# Substitutions in a minibinder against peptide deformylase

The target was peptide deformylase from Alphaproteobacteria.

Target sequence: MPDDPILPIDDPLLSQPSRPVEAIDADIKQLASMMFTVMDREQGAGLAAVQIGVPLRLVVIDMPDSSEKWHRFAMVNPEIVERSKELVVGQEGCLSMPGYGIPVPRHKEVAVSYMDLEGERHLLHATGPLAICVQHEVDHVDGVLFFDRVSSLRRQRARDYFRKVRRRHEVRIS

Starting binder sequence: GNKEFEKVMDPRAKELVKEYIKILKKYPELSHAERFEALAKLAEEFGFTDKRKIKFYFNYALMKI

This is the structural model for those sequences.
């Protein structure tokens, strides 16, 4: 596994829709296992396969819902099929852009359809932090970044921040 | 900030995060790994031992800075 397998937020791959998983085989299960390992190592609560350079519709999540029930699972080919009318606004960050958060409007609750790693279909009603995380990760496999959901001014500020941080980091390394 | 996250937090964790943010502001040069280690040590002093919850509090704290 590469030293830092997580792609930076400005990688073009992160702005492209990921391809569906055609078959849930040993390679997909191994990919999910690696994604859980990367997520845990980086202390994340969610990760999309595209963030480690694999543009497949696969995400992993480890988050509580509004009832404090913990959900640790993988979603193959996830699709949000219902969205509450009520929105909530909260700061969001991303492992591809550590140290930067902005307020993002999200649906308070969503229903997500997905296949698990055993090939069984689920319809999950997500609430609380889980709902926010599900929307964030499904956006990743749709090629949508969290700052794409805010004003164009806030979006430009986020991109400018990341370019500034990258320049300082590159100078220190070299 | 994140009311949905705050609703599911142990009330004592809000105090933990408040103290942790003071540490982050005092030591802005810490790496991601060093930031997590600092929280993990402080969380132990507050009596938190559940790694999943500590990770949740870490992510909540980073969202606030």
């Amino acid at each position: 596994m590469p030293d830092d397998p997580i792609l930076p937020i400005d990688d073009p791959l992160l702005s492209q829709p990921s391809r569906p998983v055609e078959a849930i085989d040993a390679d997909i299960k191994q990919l999910a296992s690696m994604m859980f390992t990367v997520m845990d190592r980086e202390q994340g609560a969610g990760l999309a396969a595209v963030q480690i350079g694999v543009p497949l519709r696969l995400v992993v999540i480890d988050m509580p819902d509004s009832s404090e029930k913990w959900h640790r699972f993988a979603m193959v080919n996830p699709e949000i099929v219902e969205r509450s009318k009520e929105l909530v606004v909260g700061q969001e960050g991303c492992l591809s852009m550590p140290g930067y958060g902005i307020p993002v409007p999200r649906h308070k609750e969503v229903a997500v359809s997905y296949m698990d790693l055993e090939g069984e279909r689920h319809l999950l009603h997500a609430t609380g932090p889980l709902a926010i995380c599900v929307q964030h990760e499904v956006d990743h496999v749709d090629g949508v970044l969290f700052f794409d959901r805010v004003s164009s001014l806030r979006r430009q500020r986020a991109r400018d921040y990341f370019r500034k941080v990258r320049r300082r980091h590159e100078v220190r390394i070299s | 900030g994140n009311k949905e996250f705050e609703k599911v937090m142990d009330p004592r964790a809000k105090e933990l995060v408040k103290e942790y943010i003071k540490i982050l502001k005092k030591y802005p040069e810490l790496s991601h790994a060093e930031r997590f280690e600092a929280l993990a040590k402080l969380a132990e002093e507050f009596g938190f031992t559940d790694k999943r919850k500590i990770k949740f509090y870490f992510n909540y704290a980073l969202m606030k800075i």

Nothing was measured in a lab: every structure and outcome here was a computer prediction.

## Round 1: F to L at position 36, R to Q at position 52

The binder carrying these substitutions fell far short of the starting design in predicted binding. Originally, F36 in helix 3 had rested against target Q43, while R52 in helix 4 had formed a salt bridge with target D62 and leaned on target W70. The variant could not be placed with confidence, and this round could not apportion the damage. The starting design remained the reference, the best design so far, on which each new round was built.

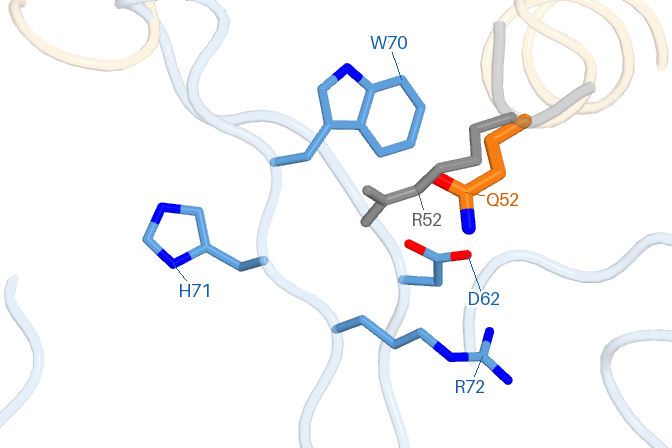
R to Q at position 52, overlaid on the earlier pose, with the old side chain gray, the new one orange and target D62 and W70 blue. Each close-up shows one of several predicted models, with close polar atoms joined by dashes; some don't hold up in repeat predictions, and the text doesn't count them.

## Round 2: F to Q at position 36

This substitution greatly weakened predicted binding and was dropped. With a flexible amide replacing the ring that had met target Q43, no reliable pose emerged. The ring may have supplied a flat packing surface, supported the binder's own fold, or both.

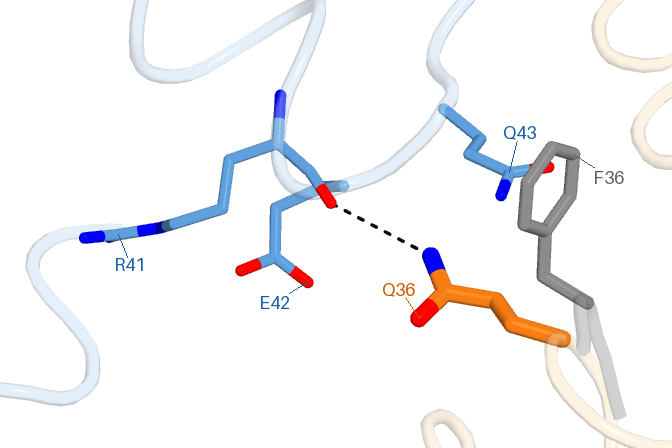
F to Q at position 36, beside target R41, E42 and Q43.

## Round 3: G to Y at position 1

This variant's predicted grip was looser than before, so the reference stood. Glycine at the binder's tip had only grazed target V89 and G90. Tyrosine packed widely and made hydrogen bonds to target V89, G90 and E92. However, binder N2 lost its contact with target G90 and its hydrogen bond to the target Q91 backbone, and binder E4 left target V88. The new contacts apparently did not repay those displaced.

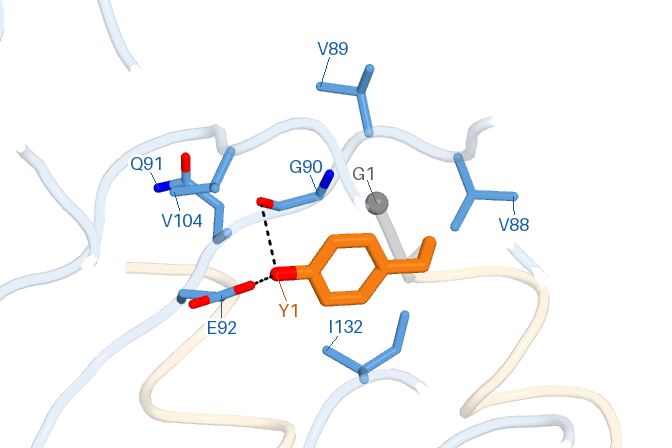
G to Y at position 1, with the old binder overlaid on the new pose, near target V89, G90 and E92.

## Round 4: F to V at position 5

For this binder, valine here severely hindered predicted binding and was not kept. F5 in helix 1 had sat against a hydrophobic patch of target M63, P129 and I132. The variant's placement was uncertain. Valine, though also hydrophobic, was probably too short to cover the patch.

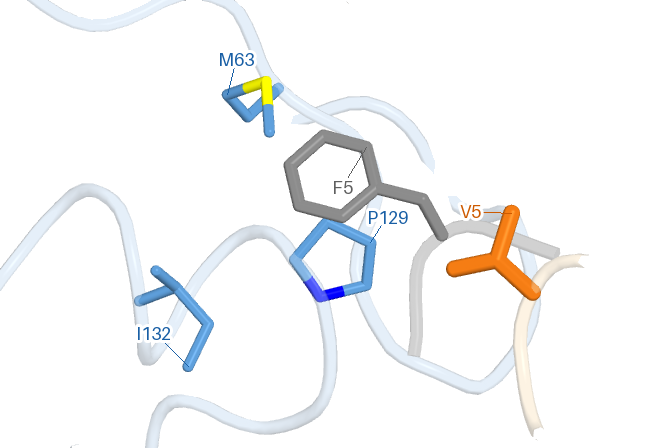
F to V at position 5, facing target M63, P129 and I132.

## Round 5: K to R at position 55

With this substitution, predicted binding roughly held. Like lysine, arginine in helix 4 formed salt bridges with target D40 and D62, met target Q43 and hydrogen-bonded to the target G44 backbone. Either long, positive side chain seemed to serve, despite the like charge of target R72 nearby. The reference kept lysine.

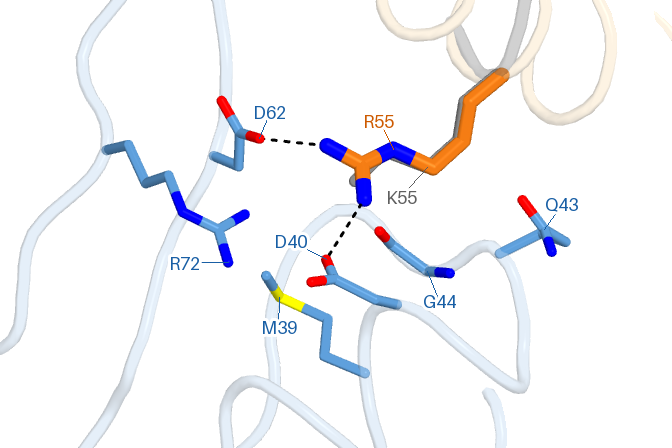
K to R at position 55, among target D40, G44, D62 and R72.

## Round 6: E to Y at position 4, F to W at position 56

The binder carrying this pair badly underperformed the reference in modelled binding and was set aside. E4 in helix 1 had touched target V88, G128 and I132, and F56 in helix 4 had nestled among target M63, P64, W70 and P129. No dependable pose remained. Either larger ring might have crowded its site, but neither was tested alone.

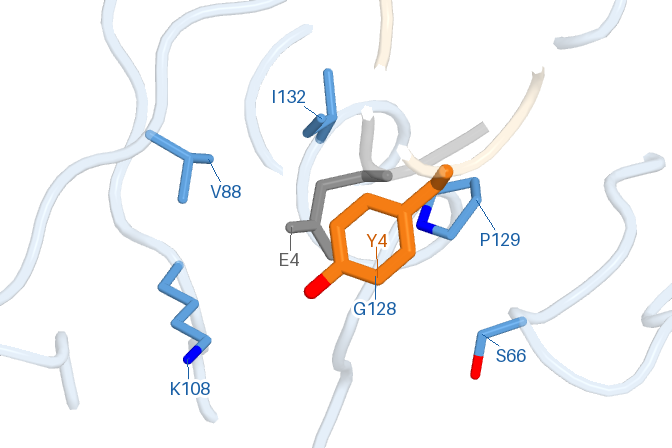
E to Y at position 4, near target V88, G128 and I132.

## Round 7: R to E at position 52

This charge reversal sharply weakened predicted binding and was discarded. It put a negative side chain where arginine had paired with the negative target D62. Repulsion in place of a salt bridge was a plausible cause, although the resulting complex was too uncertain to show it.

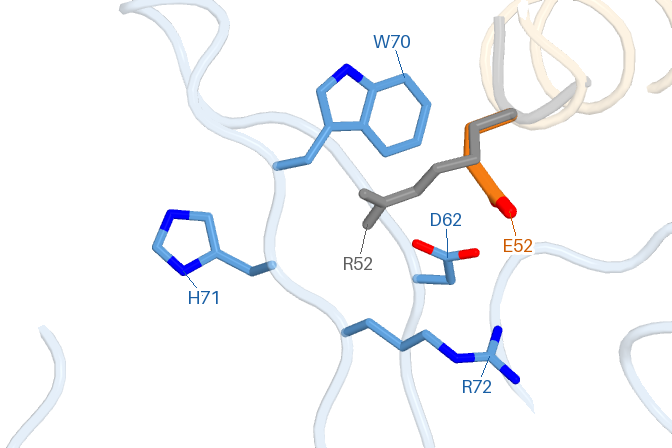
R to E at position 52, overlaid on the earlier pose beside target D62 and W70.

## Round 8: F to P at position 56

The proline variant's predicted grip was far looser, and the reference was unchanged. The ring that had contacted target M63, P64, W70 and P129 was gone, and no convincing pose formed. Proline lacks a backbone hydrogen-bond donor, so it may also have distorted helix 4.

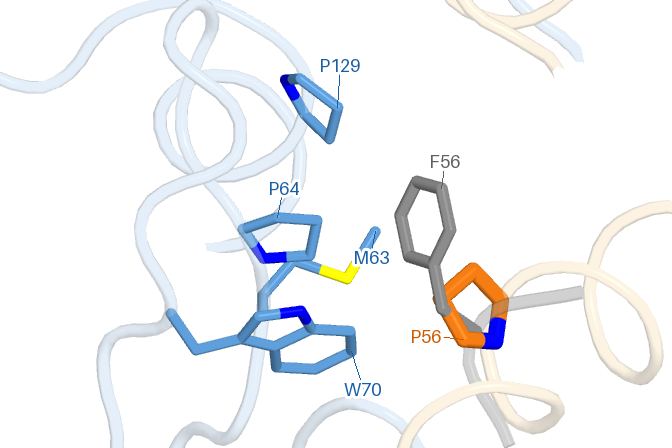
F to P at position 56, among target M63, P64, W70 and P129.

## Round 9: F to Y at position 5, M to N at position 63

For this binder, the pair helped predicted binding, and the variant became the reference. Y5 preserved the aromatic packing against target M63, P129 and I132. Near the end of helix 4, binder N63 kept methionine's contact with target Q91 and added target E92, polar neighbours that may have suited an amide. Binder H32 and L62 also gained contacts with target P98 and G99, respectively. Neither substitution could be credited alone.

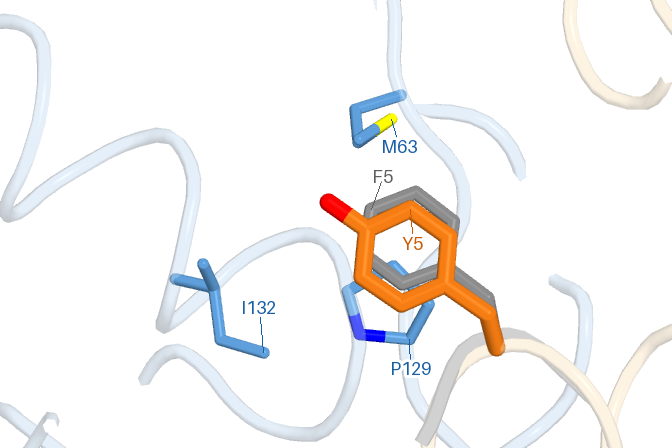
F to Y at position 5, facing target M63, P129 and I132.

## Round 10: R to I at position 52, K to I at position 53

With these two isoleucines, predicted binding worsened greatly, and both were rejected. R52 had paired with target D62, whereas K53 had merely brushed target W70. The variant lacked a trustworthy pose, but the earlier contacts made losing arginine the likelier cause.

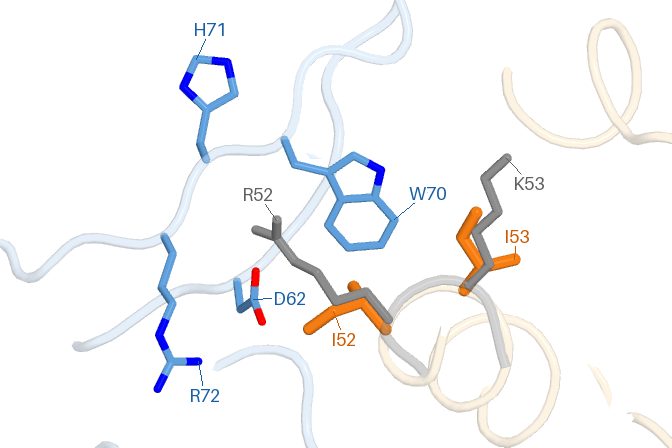
R to I at position 52 and K to I at position 53, overlaid on the earlier pose near target D62 and W70.

## Round 11: R to L at position 52

The binder carrying leucine here trailed far behind the reference in predicted binding and was dropped. It found no clear placement. Leucine could in principle pack against target W70 but could not pair with target D62, suggesting that hydrophobic bulk alone was insufficient.

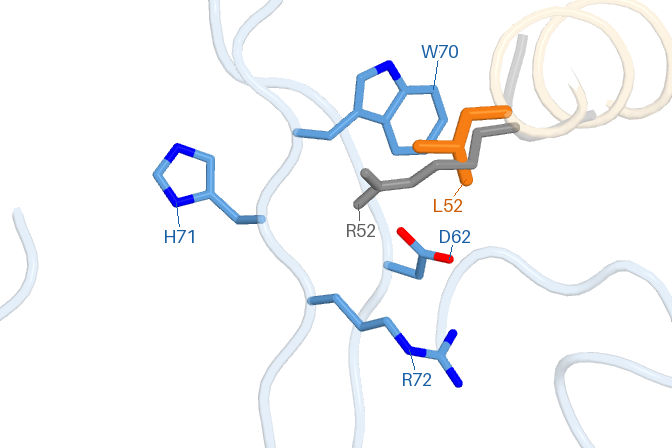
R to L at position 52, beside target D62 and W70.

## Round 12: N to T at position 2, R to V at position 52

These substitutions greatly weakened modelled binding and were not carried forward. N2, in the binder's opening loop, had contacted target G90 and hydrogen-bonded to the target Q91 backbone. Valine removed the charge facing target D62, which by itself might have explained the unresolved pose. Threonine's effect remained unknown.

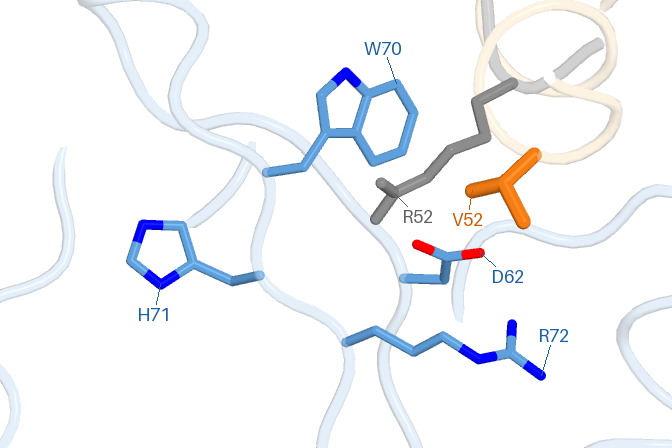
R to V at position 52, near target D62 and W70.

## Round 13: K to Q at position 64

This variant's predicted grip was tighter than before, making it the new reference. Lysine at the end of helix 4 had made no lasting target contact. Glutamine packed against target Q91, and binder G1 gained a backbone hydrogen bond with that same residue. A neutral amide may have settled more readily against this polar strand.

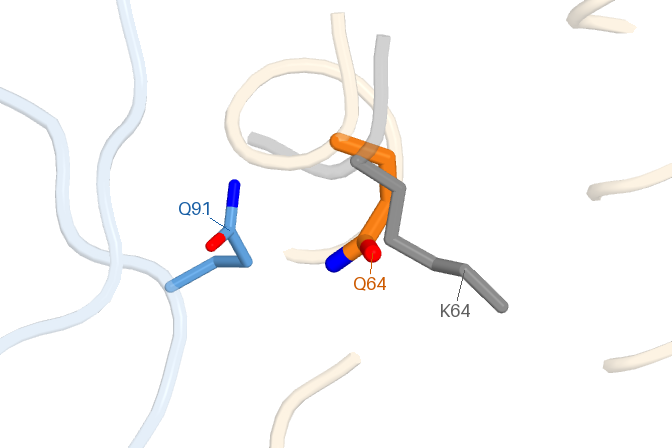
K to Q at position 64, beside target Q91.

## Round 14: R to N at position 35, K to Y at position 55

For this binder, the pair strongly hindered predicted binding, so the reference stayed. R35 in helix 3 had only skimmed target P98 and G99, while K55 had formed a salt bridge with target D62 and a hydrogen bond to the target G44 backbone. No reliable pose emerged. Since arginine had been tolerated at position 55, losing that charge was the leading suspect, though it was not isolated.

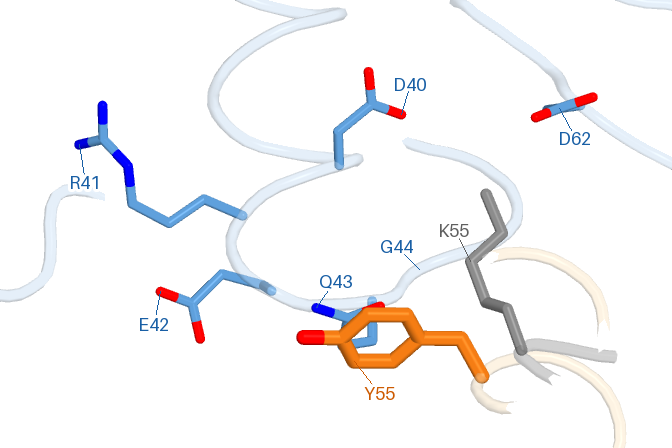
K to Y at position 55, overlaid on the earlier pose near target D40, G44 and D62.

## Round 15: V to L at position 8, I to L at position 21

With these two leucines, predicted binding improved, and both entered the reference. L8 in helix 1 retained valine's contacts with target E68 and P129 and exchanged target S66 for P64, perhaps because its longer reach found more nonpolar surface. Position 21 in helix 2 had no steady target contact before or after, but an effect through the fold could not be excluded.

Elsewhere, binder K53 gained a salt bridge with target E68, and binder N63 and I65 gained hydrogen bonds to the backbones of target Q91 and G101, respectively. Binder G1 lost its bond to target Q91.

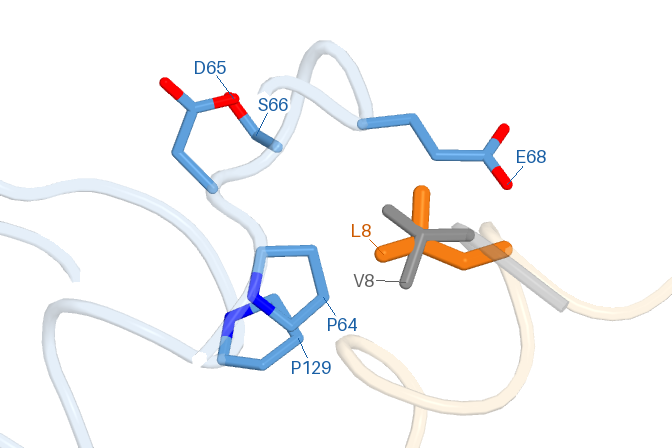
V to L at position 8, among target P64, S66, E68 and P129.

## Round 16: E to S at position 4

This substitution weakened predicted binding by a wide margin and was discarded. Serine kept glutamate's contact with target G128 and picked up target P129, but no longer reached target V88 or I132. The salt bridge between binder K53 and target E68 also disappeared. Glutamate had made no salt bridge itself, so its value may have lain in its length.

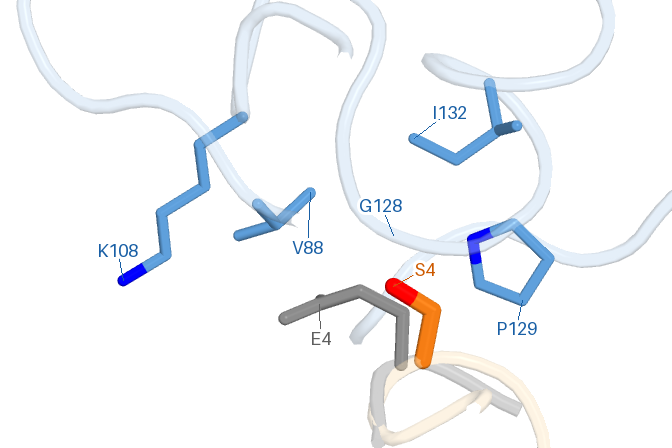
E to S at position 4, near target V88, G128, P129 and I132.

## Round 17: Y to N at position 27

This variant's predicted grip was about as tight as before, and the reference kept tyrosine. Neither residue in this binder loop made steady contact with the target, which probably explained the tolerance. Binder K55 was no longer close to the like-charged target R72, with no evident benefit.

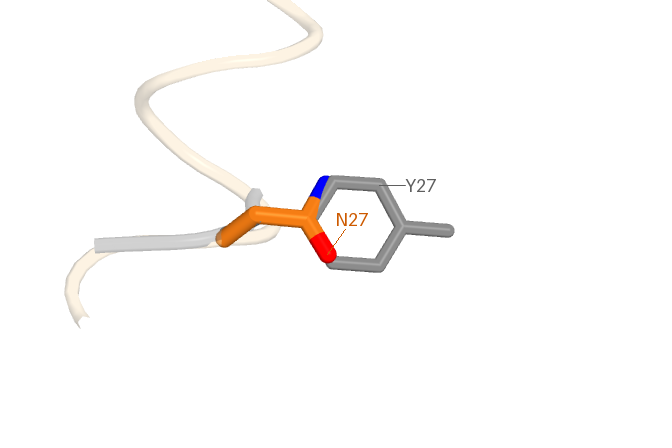
Y to N at position 27, with no target residue close enough to draw.

## Round 18: F to Q at position 36, R to W at position 52

For this binder, the combination severely hindered predicted binding and was not kept. It removed the ring beside target Q43 and the charge facing target D62, leaving the pose uncertain. Glutamine at position 36 had already been very damaging alone, so tryptophan's share could not be judged.

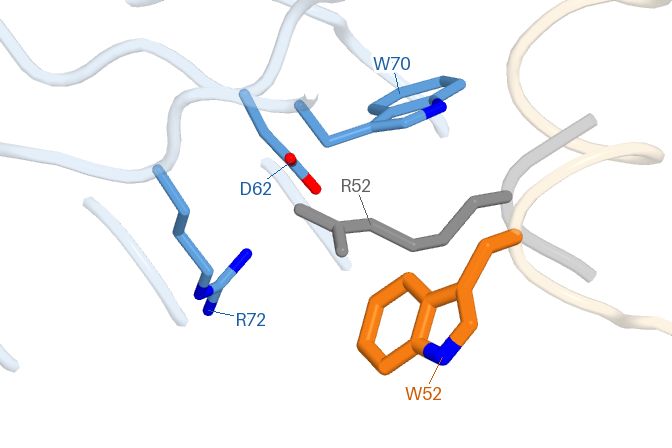
R to W at position 52, overlaid on the earlier pose beside target D62, W70 and R72.

## Round 19: F to I at position 58, L to K at position 62

With these helix 4 substitutions, predicted binding became far worse, and the reference stood. F58 had lain against target Q43, and L62 against target G99. Losing the ring or adding a charge could each have disturbed that packing, but the variant gave no dependable contacts to settle the cause.

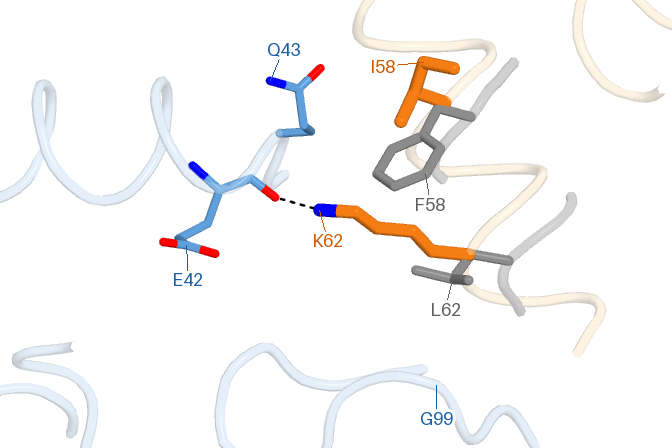
F to I at position 58 and L to K at position 62, near target E42, Q43 and G99.

## The final design

The best design came from round 15, and its predicted binding was far better than the starting binder's, with a confidently modelled interface. It carried F to Y at position 5, V to L at position 8, I to L at position 21, M to N at position 63 and K to Q at position 64.

Final binder sequence: GNKEYEKLMDPRAKELVKEYLKILKKYPELSHAERFEALAKLAEEFGFTDKRKIKFYFNYALNQI

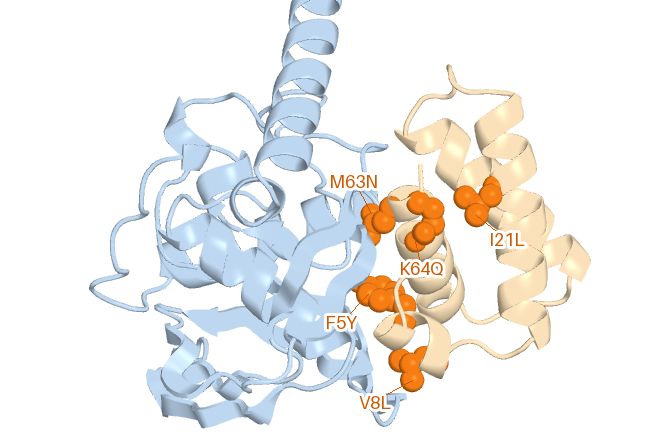
The final complex, with the target pale blue, the binder pale orange and side chains that differ from the start as orange spheres.

## What this target wanted from a binder

The predictions favored long, positive side chains facing target D62: arginine at binder position 52, and lysine or arginine at 55. They also favored aromatic rings over the hydrophobic surface around target M63 and P129, with tyrosine or phenylalanine at position 5 and phenylalanine at 56. Binder E4 reached target V88 and I132, and binder F36 and F58 packed against target Q43.

Predicted gains came around these anchors, with neutral amides at positions 63 and 64 beside target Q91, and leucine at position 8 beside target P64. Of the retained substitutions, only glutamine at 64 was shown to help on its own.

The predictions argued against removing the positive charge at position 52, and probably at 55, against shortening the side chains at 4 and 5, and against trading the rings at 36 and 56 for glutamine and proline. They also disfavored a bulky tyrosine at position 1, where added contacts came at the expense of existing ones.